# Reading an acidic helix: a minibinder against a Dps-type protein

Phe128 is the residue to notice first on this target. It is a greasy aromatic ring on a stretch of surface crowded with acids: Glu120, Glu123, Glu124 and Glu127 lie on one side of it in sequence, Asp132 and Glu139 on the other. A binder here has to cover the ring while living with all that negative charge.

The target is the starvation-inducible DNA-binding protein from Bacillaceae, one of a family known for storing iron and protecting DNA under stress. The binder is a 72-residue minibinder. Every structure and every binding effect below is computed from models, not measured, so whether any of these designs really binds is unknown.

Target sequence: MSTEQRAKDVAELELQVNRQLSNLHVLYIKLHHYHWYVKGPHFFSLHEKFEDMYDSTKNHIDEIAEHMLAIKMKPCASMDEFMRNATIKEASGHEAADEMVETISDDLFAIGEESKQLIESLEEHQEFAIADVFHAMLEEYKKDDWMLRAYLNKE

Starting binder sequence: GPVDPDDPATIEARPESLIKVFRAFRKIKYDPAASEETKREAREKALAEARQIAERYGNSAGVESLLSYLSQ

Computed backbone of the complex, before any changes:
Amino acid sequence: MSTEQRAKDVAELELQVNRQLSNLHVLYIKLHHYHWYVKGPHFFSLHEKFEDMYDSTKNHIDEIAEHMLAIKMKPCASMDEFMRNATIKEASGHEAADEMVETISDDLFAIGEESKQLIESLEEHQEFAIADVFHAMLEEYKKDDWMLRAYLNKE
Amino acid sequence: GPVDPDDPATIEARPESLIKVFRAFRKIKYDPAASEETKREAREKALAEARQIAERYGNSAGVESLLSYLSQ
């Protein structure tokens, strides 16, 4: 592989990591939105679950960004960059409680599918620490999604 | 015949060898049934394998990355 092709591969890898970092920022804000605005008979559990998730998402954001810096990648750090790069969407502002849960579940699935391919690419480029950071995050999000799907009465 | 016990050639210096060492450890690290002692043993095994690759084939950037990860 030529030096120029390696530079292109690293640039593409950086873009993919920043896409997920951007997704996590959108998710972080969406979880706050849902934490504040959820209503209904399951308010107390959902209020707490959305908060638990944005607390853990904050930690994932920081871990990813700092590991990026350690391998000389540049994490996105502005709202404009996050909105341009994210593949998941902001809250509409009109979601009922079940729709909030379903939206978060869909977001975790999208992040998971995109991150699986990213993990393989990071391993192929021998960036094992950041690959493990993503793997740890996905293990946690699998457990979260199981709970969200149980709430929705889905398999 | 059987695998030559004096031939560590089954450990290749290529990225696939480092990825195999990494993935073998990660599988145990995230195994909910694995004890802390089992995880520690798996980490020591992965360290030994990574060092063996370095001794035989040289200390590449990939080997350094893997050793740094395993030493945390």
């Amino acid at each position: 592989m030529s030096t120029e092709q390696r530079a292109k591969d690293v640039a593409e890898l950086e873009l993919q990591v920043n896409r997920q970092l951007s997704n996590l920022h959108v998710l972080y804000i969406k979880l706050h939105h849902y934490h504040w605005y959820v209503k209904g008979p399951h308010f107390f559990s959902l209020h707490e679950k959305f908060e638990d998730m944005y607390d853990s998402t904050k930690n994932h954001i920081d871990e990813i960004a700092e590991h990026m810096l350690a391998i000389k990648m540049k994490p996105c750090a502005s709202m404009d960059e996050f909105m341009r790069n994210a593949t998941i969407k902001e809250a509409s502002g009109h979601e009922a409680a079940d729709e909030m849960v379903e939206t978060i579940s869909d977001d975790l699935f999208a992040i998971g599918e995109e991150s699986k391919q990213l993990i393989e690419s990071l391993e192929e480029h021998q960036e094992f620490a950041i690959a493990d950071v993503f793997h740890a995050m996905l293990e946690e999000y699998k457990k979260d999604d199981w709970m969200l799907r149980a709430y929705l009465n889905k398999e | 015949g059987p695998v030559d016990p004096d031939d560590p050639a089954t450990i290749e210096a290529r990225p696939e060898s480092l990825i195999k060492v990494f993935r073998a450890f990660r599988k145990i690290k995230y195994d909910p049934a694995a004890s802390e002692e089992t995880k520690r043993e798996a980490r020591e095994k992965a360290l030994a394998e990574a060092r063996q690759i370095a001794e035989r084939y040289g200390n590449s950037a990939g080997v350094e990355s893997l050793l740094s990860y395993l030493s945390q």

In the starting model, two binder helices do the work. From helix 1, Leu18, Ile19 and Phe22 cover the target's Phe128, Arg23 and Arg26 form salt bridges with Glu123, and Lys29 and Tyr30 engage Asp132. From helix 3, Leu66 and Tyr69 also pack on Phe128, while Gly62 and Ser65 hydrogen-bond to Gln126.

Each mutant below carries one replacement and is compared with the parent sequence, meaning the best design so far. A replacement is kept only if it is predicted to improve binding.

## V63K

Can the binder's Val63, on helix 3, become a lysine and exploit the acidic surroundings?

Result: the mutant is predicted to bind worse, and the parent sequence stays. Val63 sits at the edge of the interface, just within reach of the target's Gln126. Lys63 makes no lasting contact at all, and the neighboring Gly62 loses its backbone hydrogen bond to Gln126. A likely reason is that a small apolar contact is given up for a charge that finds no partner.

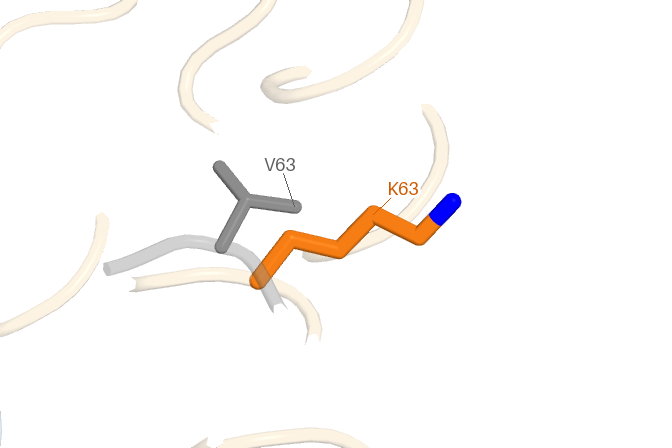
Close-up of V63K, with the old side chain in gray and the new one in orange; no target residue, which would be blue, is close enough to be drawn. Each close-up shows one of several predicted models, with close polar atoms joined by dashes; the text counts only contacts that most of the models share.

## A61N

What if Ala61, at the same end of helix 3, becomes the larger, polar asparagine?

Result: predicted affinity hardly moves, so the replacement is not carried forward. Ala61 only grazes the target's Gln126, and Asn61 makes no steady contact. The simplest inference is that this position contributes little in either form.

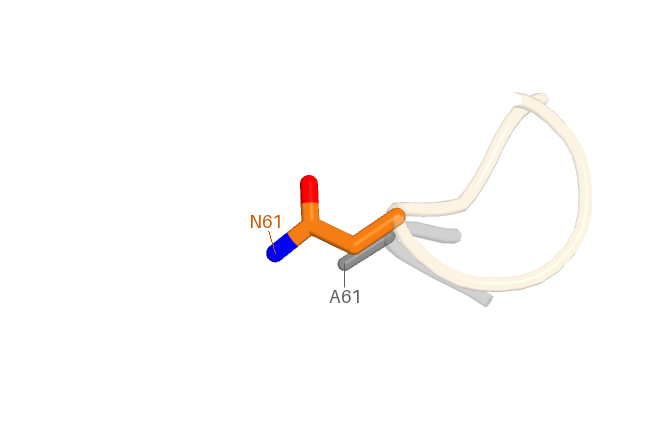
Close-up of A61N, where no target residue is near enough to be drawn.

## K29R

Lys29 is on helix 1. Does it matter which positively charged side chain sits there?

Result: predicted affinity decreases, and lysine is retained. Lys29 forms a salt bridge with the target's Asp132, and Arg29 forms one too. The listed contacts therefore don't explain the drop. Arginine is bulkier and spreads its charge over a wider group, which may suit the spot less well, but that is only a guess.

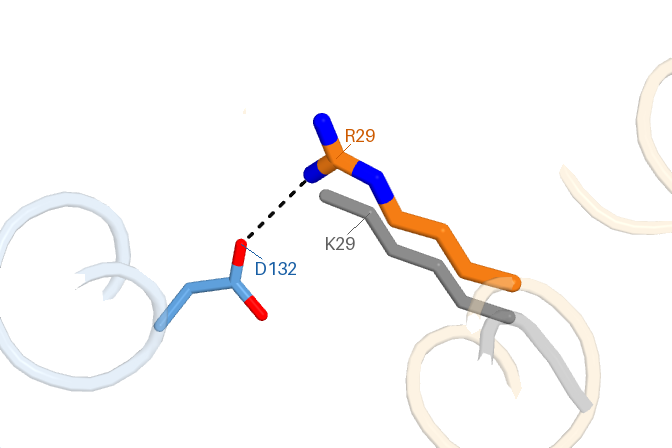
Close-up of K29R beside the target's Asp132.

## A61S

Back at position 61, would serine, a smaller polar change than asparagine, make a difference?

Result: this mutant is predicted to bind about as well as the parent sequence, which stays unchanged. Ser61 keeps the same marginal contact with the target's Gln126 that Ala61 has. With alanine, serine and asparagine all scoring alike, the position looks tolerant.

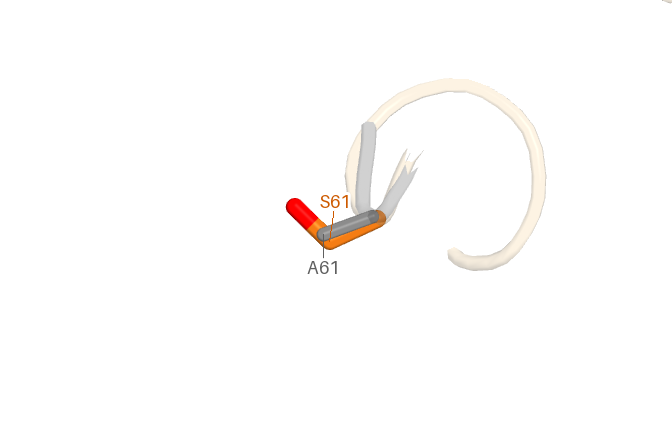
Close-up of A61S, with no target residue close enough to be drawn.

## L66F

Leu66 lies on the binding face of helix 3. Could an aromatic ring do its job better?

Result: the replacement is predicted to weaken binding, and Leu66 stays. Both side chains pack on the target's Phe128, so the main contact survives. What disappears is the hydrogen bond from the neighboring Ser65 side chain to the backbone of Gln126. Perhaps the larger ring fits less comfortably and disturbs its neighbor.

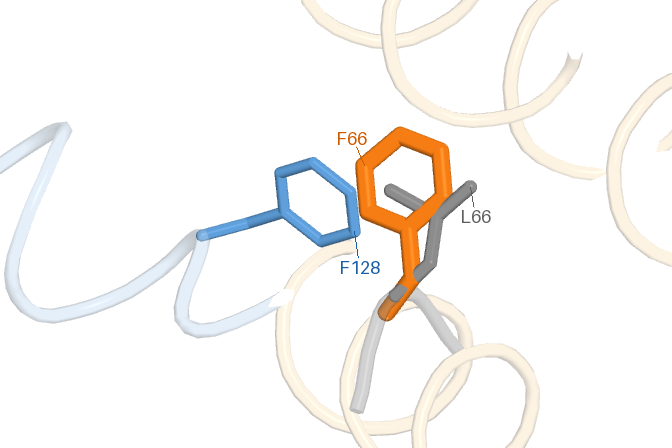
Close-up of L66F against the target's Phe128.

## A24G

What happens when Ala24, on helix 1, is trimmed to glycine?

Result: no real change in predicted affinity, and alanine is kept. Neither residue makes a steady contact with the target, which fits the flat outcome. Glycine generally makes helices more flexible, but any such cost doesn't show here.

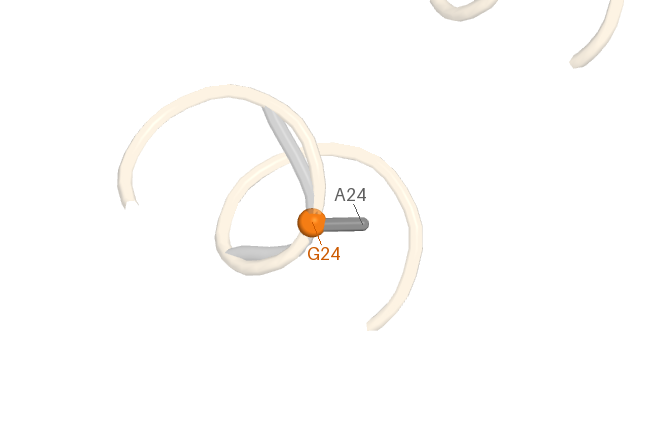
Close-up of A24G, a position with no target residue near enough to be drawn.

## F22V

Phe22 is in the middle of the binding face of helix 1. Is a smaller apolar side chain enough?

Result: the mutant is predicted to bind worse, so Phe22 remains. The phenylalanine packs on the target's Glu123, Phe128 and Asp132, whereas Val22 reaches only Phe128. Ile19 also loses its packing on Phe128. Arg26 picks up a salt bridge with Asp132, yet this doesn't rescue the mutant. Valine is probably too small to fill the space.

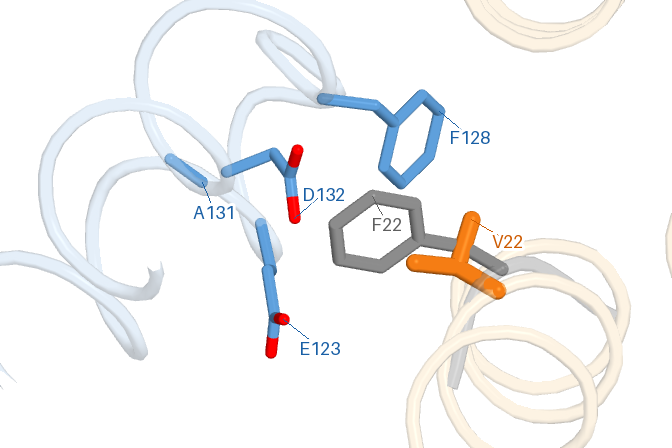
Close-up of F22V with the target's Glu123, Phe128, Ala131 and Asp132.

## I19R

Ile19 is one turn before Phe22 on helix 1. Can arginine, with its positive charge, replace this greasy residue?

Result: predicted affinity stays about level, and the parent sequence is unchanged. Ile19 packs on the target's Glu123 and Phe128. Arg19 gives up Phe128 but forms salt bridges with Glu120, Glu123 and Glu124, and Arg23 gains one with Glu120. Gly62 loses its backbone hydrogen bond to Gln126. The new charge pairs seem roughly to pay for the lost apolar packing.

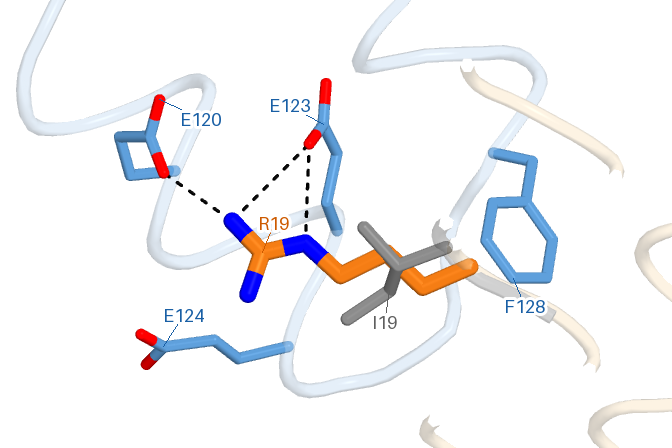
Close-up of I19R among the target's Glu120, Glu123, Glu124 and Phe128.

## I19H

If position 19 is tested with histidine instead, does a polar ring serve there?

Result: predicted affinity decreases sharply, and isoleucine is kept. The model no longer settles on a trustworthy placement of the binder, so there are no new contacts to interpret. Histidine offers neither isoleucine's fully apolar surface nor arginine's long, dependable charge, which may be why it fares so differently from both.

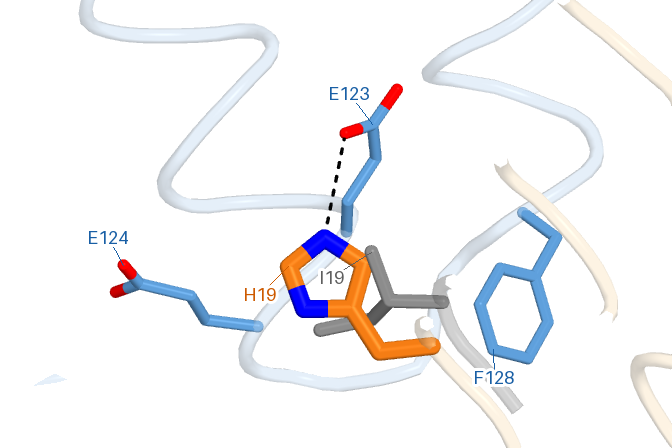
Close-up of I19H near the target's Glu123, Glu124 and Phe128.

## Y30R

Tyr30 is near the end of helix 1. Would arginine be a better partner for the acids here?

Result: the mutant is predicted to bind worse, so the tyrosine stays. Tyr30 hydrogen-bonds to the target's Asp132 and packs on Asp132, His135 and Ala136. Arg30 has a salt bridge with Asp132 but loses that packing. Around it, Phe22 reaches His135, and Arg26 swaps its salt bridge with Glu123 for one with Glu139. The likely lesson is that one charge pair doesn't replace a broad aromatic surface.

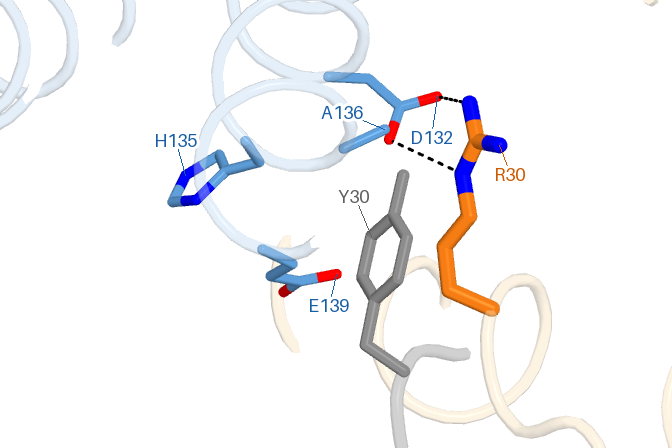
Close-up of Y30R with the target's Asp132, His135, Ala136 and Glu139.

## Y69L

Tyr69 belongs to helix 3. Does it need its ring and hydroxyl, or will leucine do?

Result: predicted affinity is essentially the same, and Tyr69 is retained. Both residues pack on the target's Phe128, Ala129 and Asp132, but only the tyrosine hydrogen-bonds to Asp132. In the mutant, Ser65 and Tyr30 gain hydrogen bonds to the target's backbone while Gly62 loses its own. Preserved packing probably accounts for most of the tolerance.

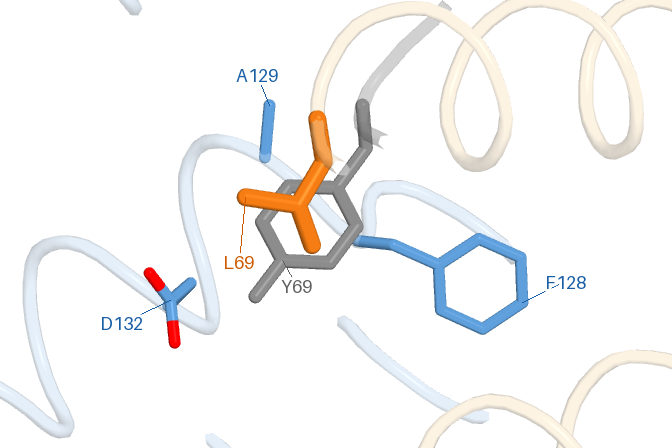
Close-up of Y69L with the target's Phe128, Ala129 and Asp132.

## S65N

Ser65 is on helix 3, facing the loop that leads into Phe128. What does the longer, still polar asparagine do?

Result: the mutant is predicted to bind better, and Asn65 joins the parent sequence. Ser65 hydrogen-bonds through its side chain to the backbone of the target's Gln126. Asn65 keeps that bond and adds one to Glu127. The extra reach of its amide group is a plausible source of the gain.

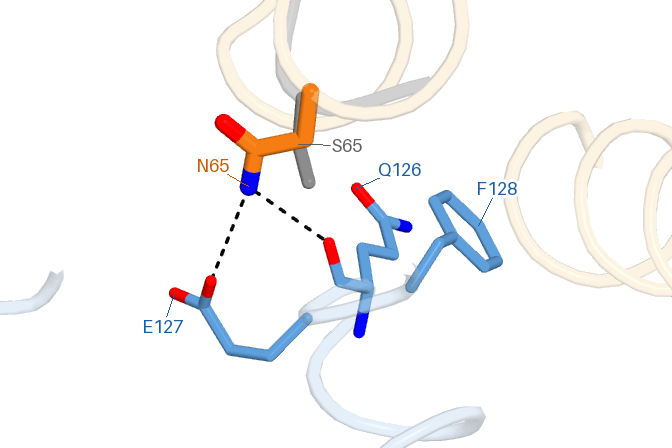
Close-up of S65N by the target's Gln126, Glu127 and Phe128.

## R26V

With Asn65 in place, can Arg26 on helix 1 give up its charge for a compact apolar valine?

Result: predicted affinity increases strongly, and Val26 is carried forward. Arg26 forms a salt bridge with the target's Glu123 and packs on His135. Val26 keeps only the His135 contact, but Phe22 now also packs on Ala131 and His135. Gly62 loses its backbone hydrogen bond to Gln126. It seems that apolar contact is worth more here than another charge pair.

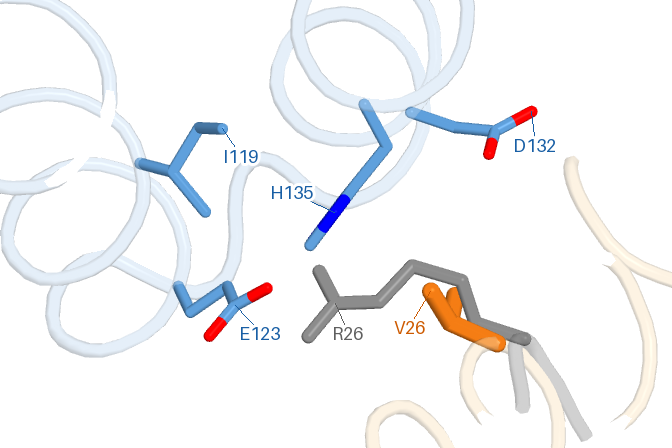
Close-up of R26V with the target's Ile119, Glu123, Asp132 and His135.

## V26F

If position 26 accepts an apolar side chain, how about a much larger one, phenylalanine?

Result: predicted affinity falls steeply, and the parent sequence keeps Val26. The whole binder shifts on the target, and Phe26 packs on Asp106 and Phe109 rather than His135. Leu18 and Ile19 lose their packing on Phe128, and Phe22 loses Ala131. The ring is probably too bulky for the original arrangement.

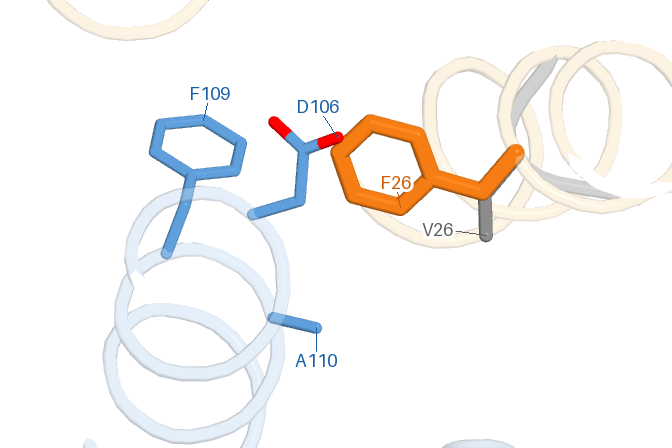
Close-up of V26F, with the old binder laid onto the new pose, near the target's Asp106, Phe109 and Ala110.

## E16Q

Glu16, at the start of the binding stretch of helix 1, is negative on a binder facing many acids. Does neutral glutamine change anything?

Result: the two are predicted to bind about equally well, and Glu16 stays. Neither side chain makes a steady contact with the target. That probably leaves the charge too loosely placed to matter much in this context.

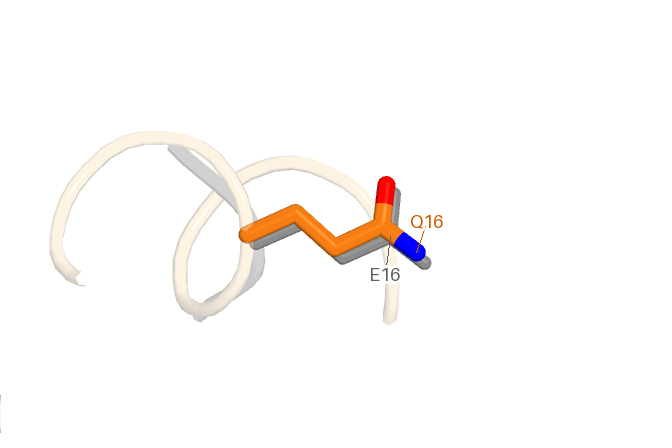
Close-up of E16Q, with no target residue close enough to be drawn.

## F22M

Can methionine, long and flexible, stand in for Phe22 now that its surroundings have changed?

Result: the mutant is predicted to bind far worse, so Phe22 stays. In the parent sequence it packs on the target's Glu123, Phe128, Ala131, Asp132 and His135. Met22 keeps only Phe128. Ile19 loses Phe128 and Arg23 its packing on Glu123, while Gly62 regains its backbone hydrogen bond to Gln126. A flexible chain apparently can't replace the broad, rigid ring.

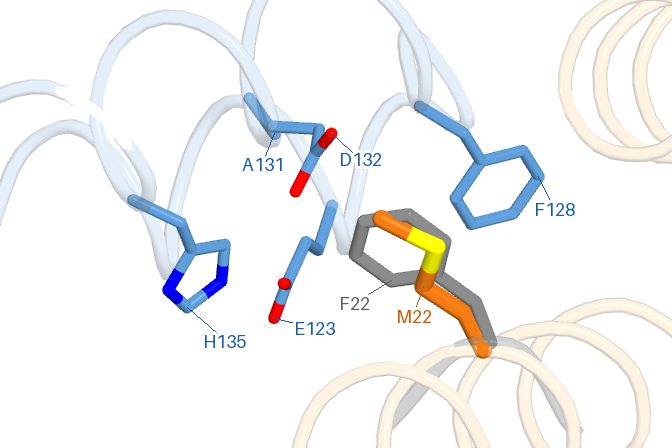
Close-up of F22M with the target's Glu123, Phe128, Ala131, Asp132 and His135.

## L18Y

Leu18 is on the binding face of helix 1. Would tyrosine, larger and aromatic, gain by reaching further?

Result: predicted affinity drops severely, and leucine is kept. Leu18 packs on the target's Phe128; Tyr18 does too, and adds Gln126. More contact doesn't mean better binding here, and the contacts alone don't say why. The added bulk may strain the fit.

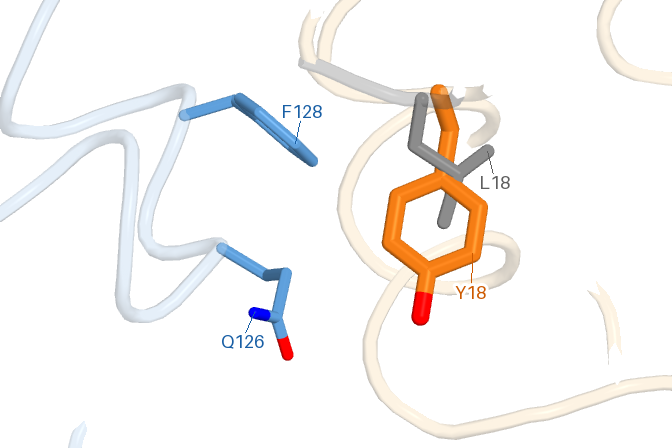
Close-up of L18Y with the target's Gln126 and Phe128.

## P15K

Pro15 is at the beginning of helix 1. What does a long, positively charged lysine do in its place?

Result: the mutant is predicted to bind better, and Lys15 enters the parent sequence. Pro15 packs on the target's Gln126. Lys15 keeps that contact, also packs on Glu124 and forms a salt bridge with it. Pairing opposite charges is the likely benefit.

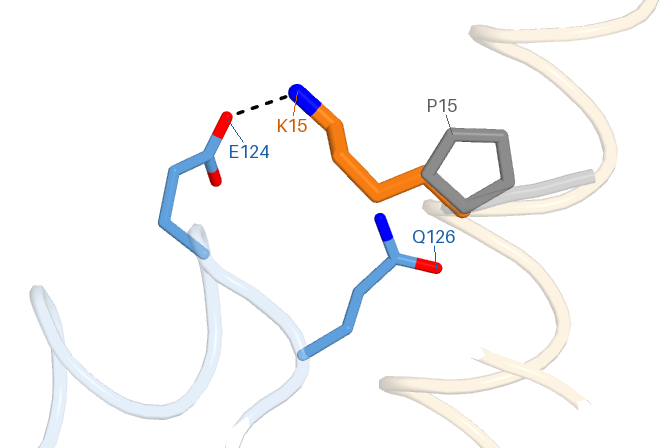
Close-up of P15K with the target's Glu124 and Gln126.

## The best design

The overall best is this last mutant, which combines S65N, R26V and P15K. It is predicted to bind far better than the starting design.

Final binder sequence: GPVDPDDPATIEARKESLIKVFRAFVKIKYDPAASEETKREAREKALAEARQIAERYGNSAGVENLLSYLSQ

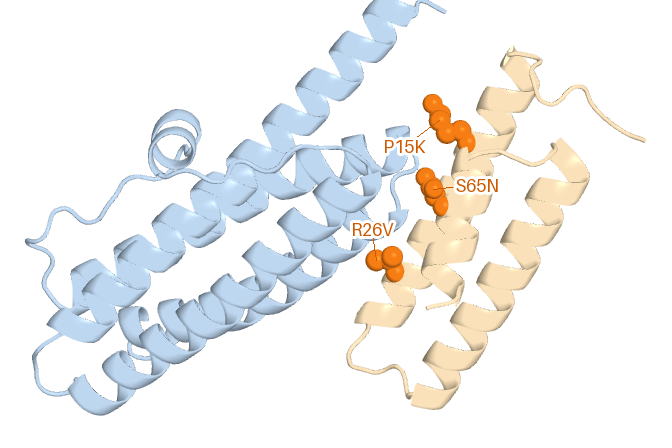
The whole final complex, with the target in pale blue, the binder in pale orange and the side chains that differ from the start as orange spheres.

## What this target wants from a binder

The predictions favor an apolar core over the target's Phe128, with charges placed around it. Phe22 is central: valine and methionine both reach less of the surface and both do worse. Leu18 and Leu66 are best left as leucines, since an aromatic replacement at either is predicted to hurt even though Phe128 stays covered. Position 26 wants something small and apolar beside His135; valine beats arginine, and phenylalanine displaces the binder.

Near Asp132, Tyr30 should keep its ring and Lys29 its lysine. Position 69 accepts tyrosine or leucine, so packing seems to matter more there than the hydroxyl. Position 19 takes isoleucine or arginine, but not histidine.

At the rim, polar and positive groups help when they find a partner. Lys15 meets Glu124. Asn65 meets the backbone of Gln126, though its bond to Glu127 is absent from the final model, so that part of the explanation is uncertain. A positive charge without a partner, as in V63K, is best avoided. Positions 16, 24 and 61 tolerate the changes tried and offer little leverage so far. Glu16 does lie close to the target's Glu124 in the final model, and its neutral version was tested only before Lys15 arrived.